The starting design is a nanobody that sits against a helix and the following strand of its target, an ACT domain-containing protein from Paraburkholderia. All structures and binding effects described here are computed, and none has been measured.

Target: MLQSTATPATVAPRGLRSPASSAPSAPVRVPLVTLDVTVPGTSSTTGRRALQAALGKNLRLYVVTIDKRNERITFRVEVISRTLDEVIGALARALDRAILGRAVESVIRQPRDFSLGR

Starting design: QVQLVESGGGLVQPGRSLRLSCAASGYAFSSIGMAWYRQAPGKQRELVASINGGGGTIYADSVKGRFTISRDNGKNTVYLQMNSLKPEDTAVYYCNVANSGYWGQGTQVTVSS

Modelled complex:
Amino acid sequence: MLQSTATPATVAPRGLRSPASSAPSAPVRVPLVTLDVTVPGTSSTTGRRALQAALGKNLRLYVVTIDKRNERITFRVEVISRTLDEVIGALARALDRAILGRAVESVIRQPRDFSLGR
Amino acid sequence: QVQLVESGGGLVQPGRSLRLSCAASGYAFSSIGMAWYRQAPGKQRELVASINGGGGTIYADSVKGRFTISRDNGKNTVYLQMNSLKPEDTAVYYCNVANSGYWGQGTQVTVSS
């Protein structure tokens, strides 16, 4: 019960055969970065658009405060599948007159099929 | 080779000011962002301030209103003006080309009575 050679002559059955079917994938561990970002303005729509342009679409935003006197909006920003350094770099390239709160990097589990927004 | 040279650190009393400089050489960086980070003993490195190629700035909340980042593209130099220094500002300050692995050697800032 040893060798059969159809196309690659060798023991392809020895471990080079991969089933064509895919099993349900285990969740993957992805980074989550959370920080508060304060930007100029009083329009949450404009602020959301700026942050989405900077960080992409794997982004959750929550308005924390709108300070109309000083014309500032603070968002709580959650970004998946990017590291802390990547998030800070993207904000630094894209924003002006922004204030960053303390950032926290953590890890979450995400089903593999739902990582399409990368 | 890109080289980054920080200078201007020192020992100062609370409430005083310092100005840090970071001179970049090797490549033209006029369109590239530059940043200051700091690291206190036992803590992770944190962003202090950044300035992008268009002049847009970001500050950490802990330094807002006290620190000012600026750049002189003609000299490929970035500055950090640090006013109203507090003991909590004690750290090694590093200059960084944004989104790169290039860091300076760091300059020590100590704020102590």
């Amino acid at each position: 019960m040893l060798q059969s050679t159809a196309t690659p002559a060798t023991v392809a059955p020895r471990g080079l055969r991969s089933p064509a079917s895919s099993a349900p994938s285990a969740p993957v561990r992805v980074p989550l970065v959370t920080l508060d970002v304060t930007v100029p303005g009083t329009s949450s729509t404009t602020g959301r658009r700026a942050l989405q342009a900077a960080l992409g679409k794997n982004l959750r935003l929550y308005v924390v405060t709108i300070d109309k006197r000083n014309e500032r909006i603070t968002f709580r920003v959650e970004v998946i599948s990017r590291t802390l350094d990547e998030v800070i770099g993207a904000l630094a390239r894209a924003l002006d007159r922004a204030i960053l709160g303390r950032a926290v990097e953590s890890v979450i589990r995400q089903p593999r099929d739902f990582s399409l927004g990368r | 080779q890109v080289q980054l040279v920080e200078s201007g650190g020192g020992l100062v009393q609370p409430g005083r000011s310092l100005r840090l400089s970071c001179a970049a050489s090797g490549y033209a960086f006029s369109s590239i962002g530059m940043a200051w980070y700091r690291q206190a003993p036992g803590k992770q490195r944190e962003l202090v301030a950044s300035i992008n190629g268009g002049g847009g700035t970001i500050y950490a909340d802990s330094v807002k209103g006290r620190f000012t980042i600026s750049r002189d593209n003609g000299k490929n130099t970035v500055y950090l003006q640090m006013n109203s220094l507090k003991p909590e500002d004690t750290a090694v300050y590093y200059c960084n080309v944004a989104n790169s692995g290039y860091w300076g050697q760091g300059t020590q800032v100590t704020v102590s009575s």

Numbering is sequential along each chain, with no antibody scheme. Swaps are always in the binder.

CDR2 makes most of the contact. The backbone of binder T57, Y59 and D61 hydrogen-bonds along target D96, R97, A98 and L100, while binder I58 nestles between the helix and strand. Binder N52 bonds to the backbone of target A92 and R93, and N99 in CDR3 also bonds to R93. From the framework, L47 rests on target I88, and D61 and K64 on target I99.

## Design 1

Q: Binder G55 grazes target D96, and G56 grazes target L95 and D96. What does G55->N + G56->D do?

A: Predicted binding is greatly reduced, and no reliable pose emerges. The CDR2 turn may need glycine's flexibility, or the new aspartate may repel target D96. The starting design stays.

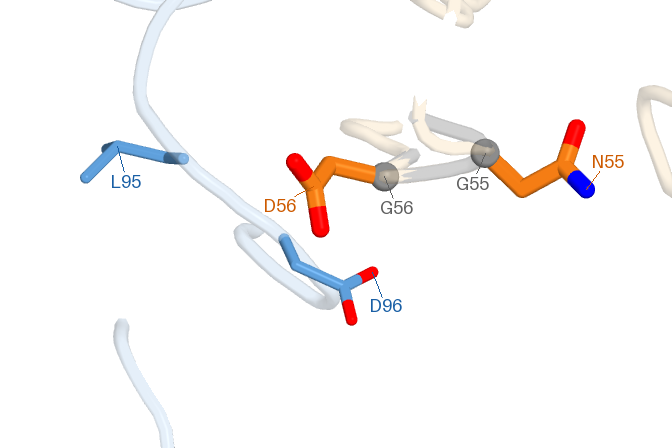
G55->N + G56->D overlaid on the earlier pose near target L95 and D96, with old side chains gray, new ones orange and target residues blue. Throughout, dashed lines are the polar contacts of just the one model drawn; a bond that most other predictions lack is treated as absent in the text.

## Design 2

Q: Binder I58 lies against target L91, A92, L95, A98 and L100. How does I58->L fare?

A: This is a better predicted binder and becomes the best design so far. L58 keeps those contacts except L95, whose backbone now hydrogen-bonds to binder N52. Leucine is similarly hydrophobic but branches farther from the backbone, which may let CDR2 settle more comfortably here.

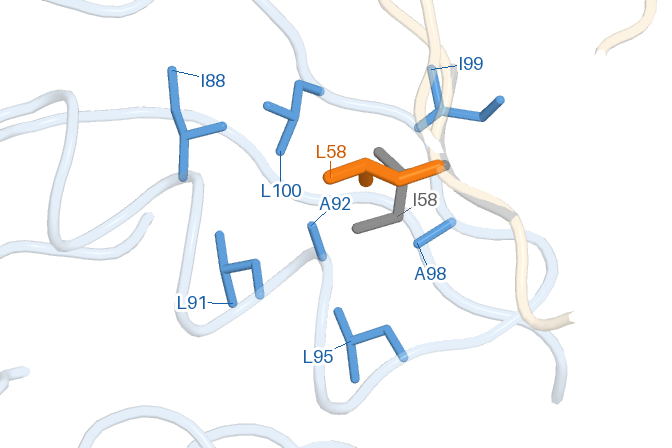
I58->L among target L91, A92, L95, A98 and L100.

## Design 3

Q: Binder G56 skims target L95 and D96, while Y59 pairs backbones with target A98 and L100 and leans on I99. What follows from G56->Y + Y59->L?

A: Predicted binding falls far below that of the best design so far, with no dependable placement. A ring could crowd the glycine turn, or leucine could support the strand pairing less well.

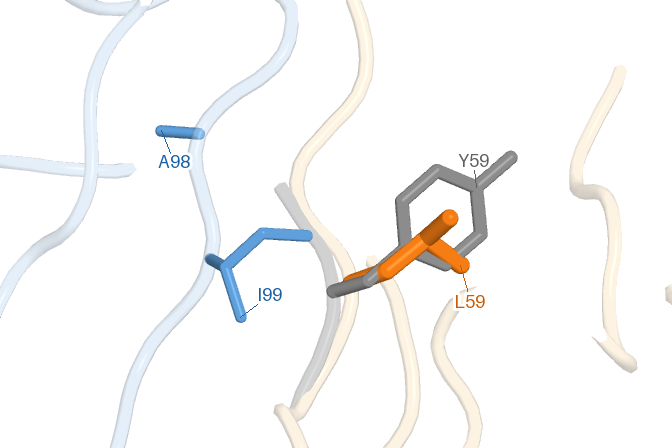
Y59->L overlaid on the earlier pose beside target A98 and I99.

## Design 4

Q: Binder S50 just reaches target A92, and L58 contacts target L91, A92, A98 and L100. What about S50->E + L58->A?

A: The result is a much poorer predicted binder whose position is uncertain. Alanine probably leaves the hydrophobic patch underfilled, and glutamate brings charge to its edge. Either could be responsible.

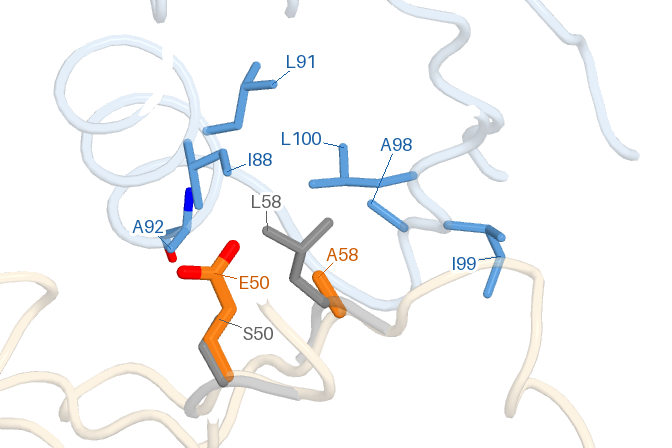
L58->A + S50->E overlaid on the earlier pose near target L91, A92, A98 and L100.

## Design 5

Q: Binder G56 lightly meets target L95 and D96, and L58 covers the patch between target L91 and L100. How does G56->V + L58->F compare?

A: Predicted binding drops sharply, leaving no clear pose. Both swaps add hydrophobic bulk, but valine may strain the turn and phenylalanine may not fit leucine's space.

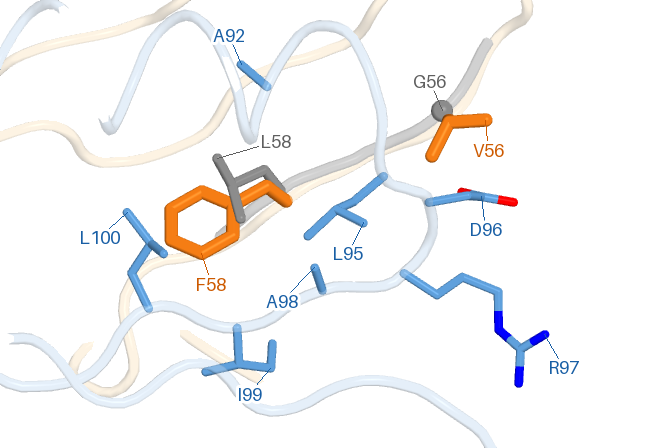
L58->F + G56->V overlaid on the earlier pose near target A92, L95, D96 and L100.

## Design 6

Q: The neighbours of binder L58 are target L91, A92, A98 and L100. What does L58->E do alone?

A: It makes a far poorer predicted binder that cannot be placed with confidence. These nonpolar neighbours offer a carboxylate no partner, so stripping away its water is probably too costly.

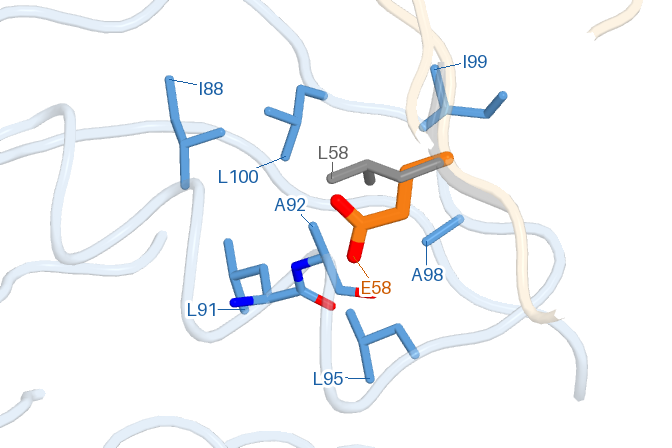
L58->E overlaid on the earlier pose among target L91, A92, A98 and L100.

## Design 7

Q: Binder G55 brushes target D96, and L58 sits against target L91, A92, A98 and L100. What comes of G55->H + L58->Y?

A: Predicted binding is heavily reduced, and the pose is unresolved. Tyrosine may be too large for the patch, although losing a turn glycine could also explain it.

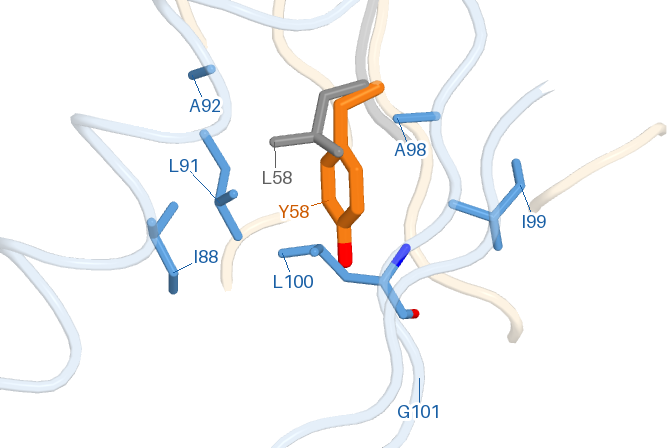
L58->Y overlaid on the earlier pose near target L91, A92, A98 and L100.

## Design 8

Q: Binder S50 has a faint contact with target A92, which L58 also meets as part of its patch. How does S50->Y + L58->I turn out?

A: This is a much poorer predicted binder, without a trustworthy pose. Isoleucine fitted in the starting design, so suspicion falls on tyrosine crowding the helix, though that swap is not tested alone.

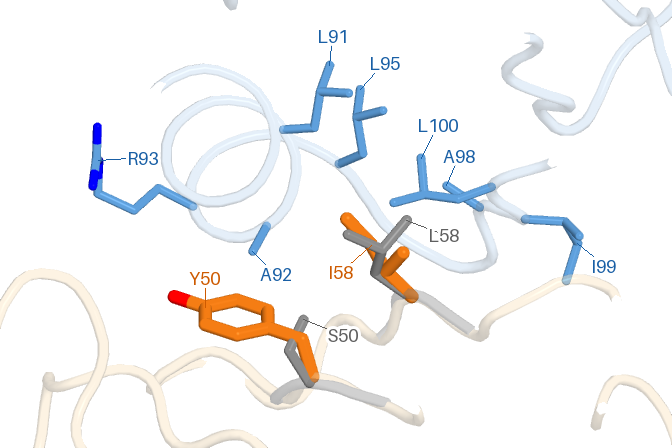
L58->I + S50->Y overlaid on the earlier pose near target L91, A92, R93 and L100.

## Design 9

Q: Binder S50 grazes target A92, and N52 hydrogen-bonds to the backbone of target A92, R93 and L95. What is the effect of S50->K + N52->W?

A: Predicted binding suffers badly, and no convincing complex forms. Tryptophan is unlikely to reproduce the small amide's bonds, and lysine adds length and charge close to the helix.

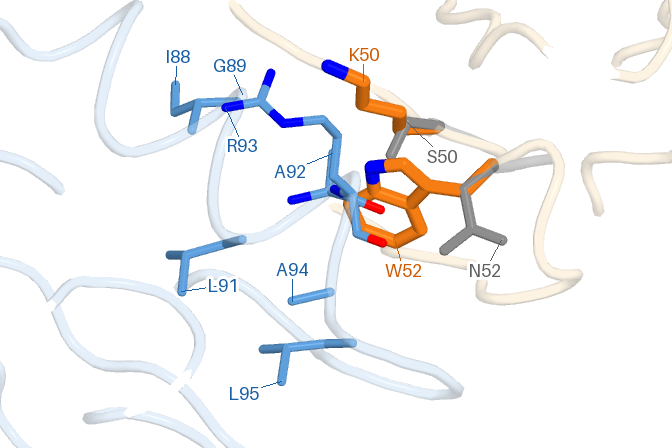
N52->W + S50->K overlaid on the earlier pose beside target A92, R93 and L95.

## Design 10

Q: In the best design so far, binder N99 rests on target G89, and L58 on target L91, A92, A98 and L100. What does L58->Y + N99->Q bring?

A: It brings a large reduction in predicted binding and an uncertain pose. Tyrosine at 58 also appeared in design 7, making it the likelier cause, but the longer glutamine may contribute.

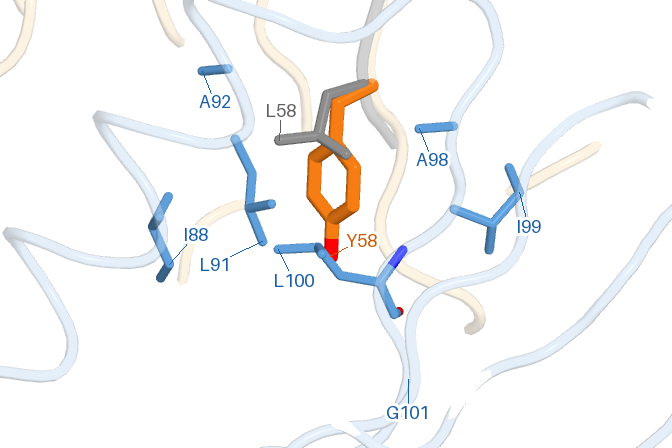
L58->Y overlaid on the earlier pose beside target I88, L91, A92 and L100.

## Design 11

Q: Binder S50 skims target A92, while the backbone of T57 bonds to target D96, R97 and A98. How does S50->N + T57->H do?

A: The design is a far poorer predicted binder with no settled placement. Threonine favors an extended strand, so replacing it may loosen the pairing. Alternatively, even asparagine may be too big at 50.

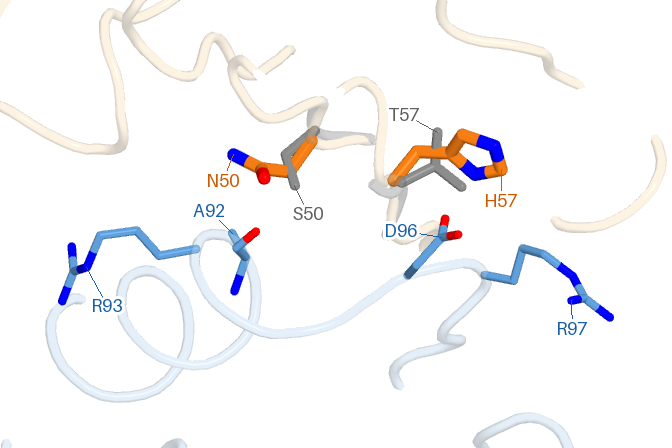
T57->H + S50->N overlaid on the earlier pose near target A92, R93, D96 and R97.

## Design 12

Q: Binder L58 spans helix residues L91 and A92 and strand residues A98 and L100 of the target. What happens with L58->G?

A: Predicted binding is greatly reduced, and the model finds no reliable arrangement. Removing the side chain presumably leaves a cavity and makes the binder's strand floppier.

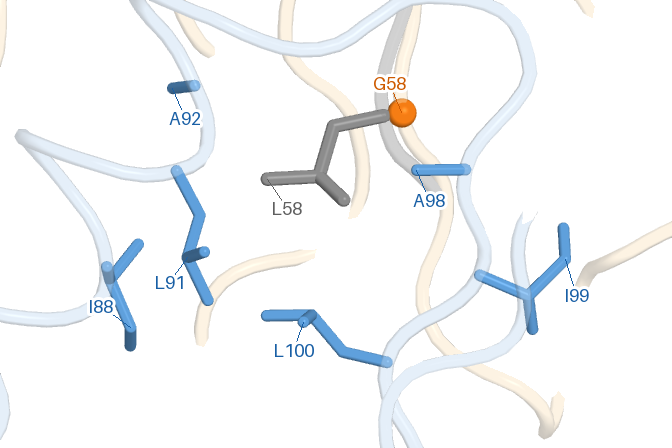
L58->G overlaid on the earlier pose among target L91, A92, A98 and L100.

## Design 13

Q: Binder N52 bonds to the backbone of target A92, R93 and L95, at the end of the helix. What does N52->Q change?

A: This swap alone gives a much poorer predicted binder, with its pose in doubt. Glutamine has the same amide on a longer arm, which suggests that these hydrogen bonds depend on exact reach.

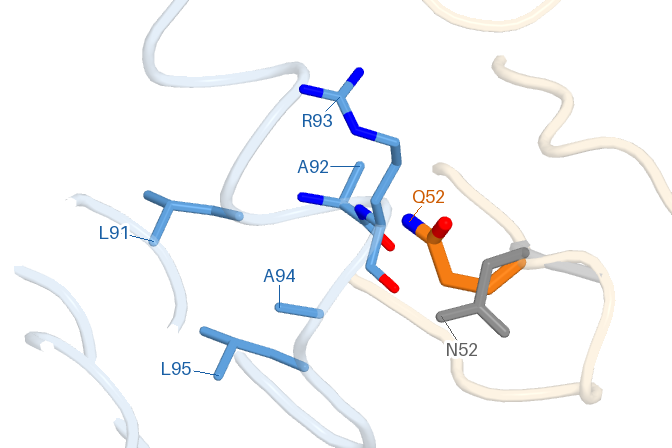
N52->Q overlaid on the earlier pose beside target A92, R93 and L95.

## Design 14

Q: In CDR3, binder A98 has no steady target contact and N99 rests on target G89. How does A98->I + N99->G fare?

A: Predicted binding is improved, making this the best design so far. Binder I98 lies against target G89 and A92, G99 only grazes target R93, and N52 now also presses against R93. The small helix residues plausibly leave room for a hydrophobic branch, though the two swaps cannot be credited separately.

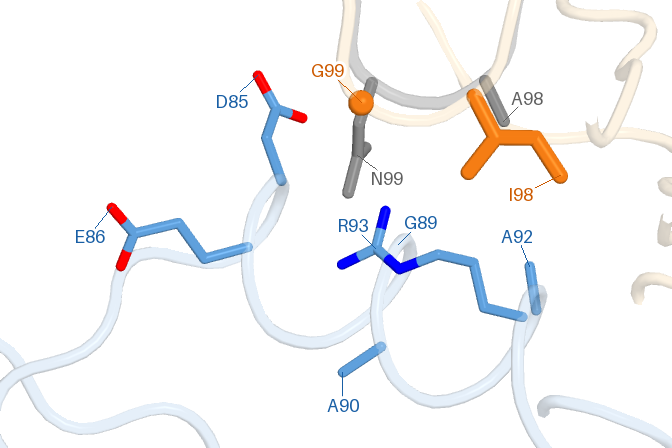
N99->G + A98->I near target D85, G89, A92 and R93.

## Design 15

Q: Binder T57 makes backbone bonds to target D96, R97 and A98, and L58 contacts target L91, A92, A98 and L100. What results from T57->E + L58->I?

A: This is a poorer predicted binder, so design 14 stands. E57 bonds only to target D96, and I58 misses target L91. Binder N52 loses its bond to target A92 and its packing against R93, and binder Y59 leaves target I99. Glutamate, a weaker strand former placed near acidic D96, may be loosening CDR2.

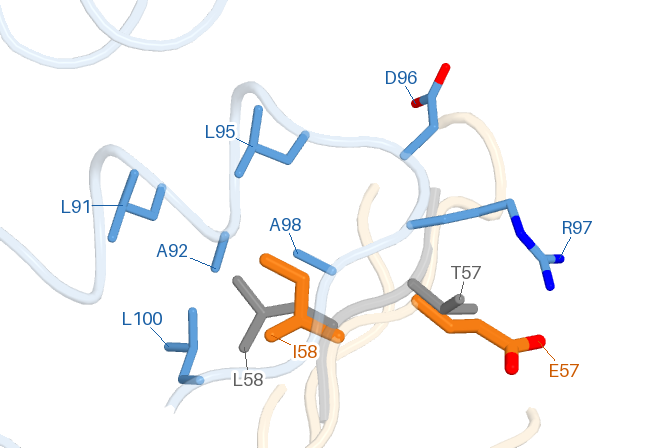
L58->I + T57->E near target L91, A92, D96, R97 and A98.

## Design 16

Q: Binder S50 just meets target A92, while Y59 pairs with target A98 and L100 and touches I99. What about S50->F + Y59->N?

A: Predicted binding is far lower, and no credible pose remains. Every larger residue tried at 50 has accompanied such a loss, hinting at tight space, but always alongside another swap. Asparagine may also suit the strand poorly.

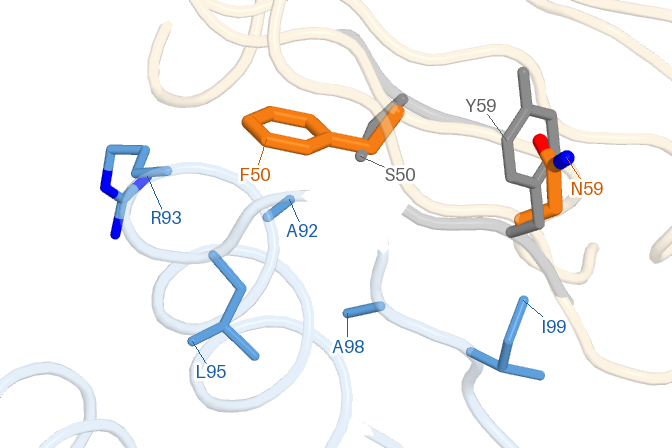
Y59->N + S50->F overlaid on the earlier pose near target A92, A98 and I99.

## Design 17

Q: Binder Y59 bonds to the backbone of target A98 and L100 and leans on I99, while G99 brushes target R93. What does Y59->H + G99->N do?

A: Predicted binding is essentially unchanged, and design 14 is kept. H59 retains the backbone bonds without the contact to target I99, and binder N99 lightly touches target D85, G89 and R93. Unless the swaps offset each other, neither the tyrosine nor the glycine is essential.

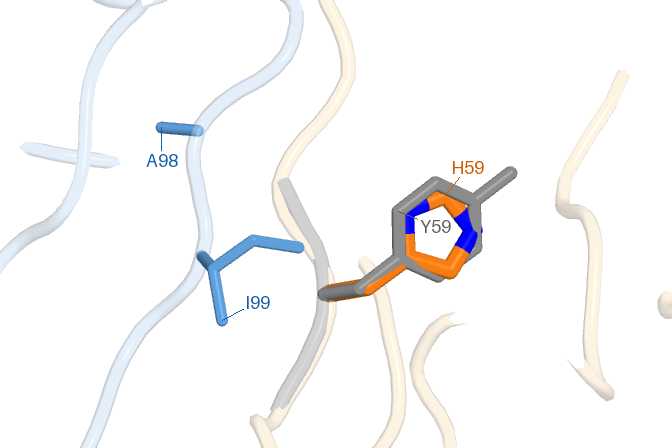
Y59->H beside target A98 and I99.

## Design 18

Q: Neither binder I32 in CDR1 nor G53 in CDR2 touches the target steadily. How does I32->S + G53->D compare?

A: It is a better predicted binder and takes over as the best design so far. Neither new residue makes a steady target contact, so the contacts do not explain the gain. An effect on the binder's own loops is possible.

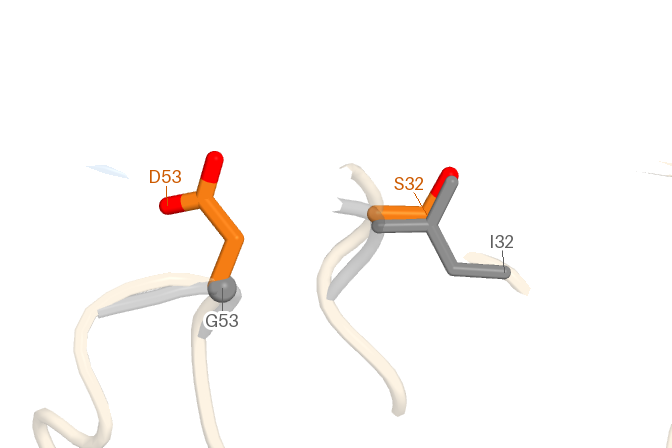
I32->S + G53->D, with no target residue close enough to be drawn.

## Design 19

Q: Binder S32 has no steady target contact, and L58 meets target L91, A92, A98 and L100. What follows from S32->Q + L58->I?

A: Predicted binding stays about level, and the swaps are not carried forward. Q32 makes no steady contact, while I58 covers the same patch plus target L95. Leucine's earlier advantage may therefore depend on the surrounding sequence, and glutamate looks the likelier problem in design 15.

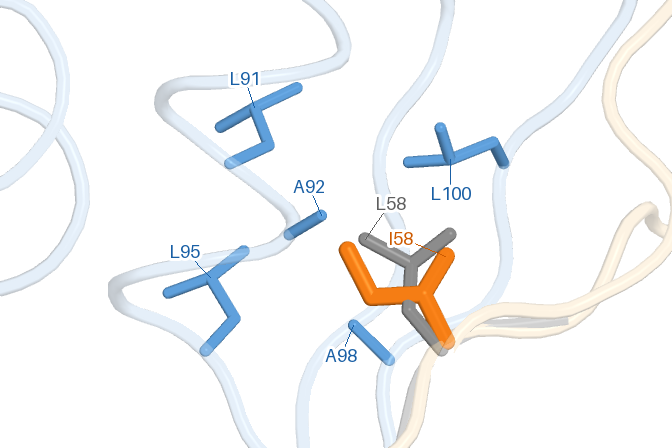
L58->I among target L91, A92, L95, A98 and L100.

## What the predictions favor

Design 18 is the best overall, a far better predicted binder than the start, with a confidently modelled interface. It carries I32->S + G53->D + I58->L + A98->I + N99->G, and its framework residue R45 forms a salt bridge with target D85.

Final design: QVQLVESGGGLVQPGRSLRLSCAASGYAFSSSGMAWYRQAPGKQRELVASINDGGGTLYADSVKGRFTISRDNGKNTVYLQMNSLKPEDTAVYYCNVIGSGYWGQGTQVTVSS

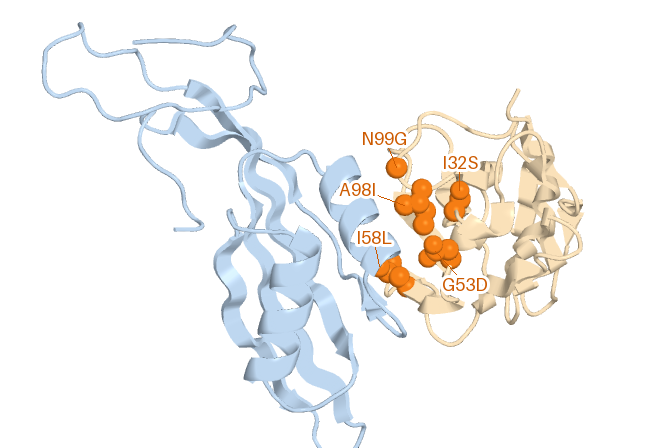
The final complex, with the target pale blue, the binder pale orange and side chains that differ from the start as orange spheres.

The predictions favor a binder that pairs its backbone with the target from D96 to L100, using positions 57, 59 and 61. Threonine suits 57, and either tyrosine or histidine appears acceptable at 59. The patch formed by target L91, A92, A98 and L100 calls for a medium, branched hydrophobic side chain at binder 58, with leucine best supported and isoleucine close. The end of the target helix calls for asparagine's short amide at binder 52. Isoleucine at binder 98 adds cover over target G89 and A92, while framework L47 and K64 meet target I88 and I99. Polar residues at binder 32 and 53 are favored as a pair, for reasons that remain unclear.

The clearest things to avoid are glutamate or glycine at binder 58 and a longer amide at 52. On weaker evidence from paired swaps, the predictions also disfavor alanine or aromatic rings at 58, enlarging S50, replacing T57 and giving up the glycines at 55 and 56.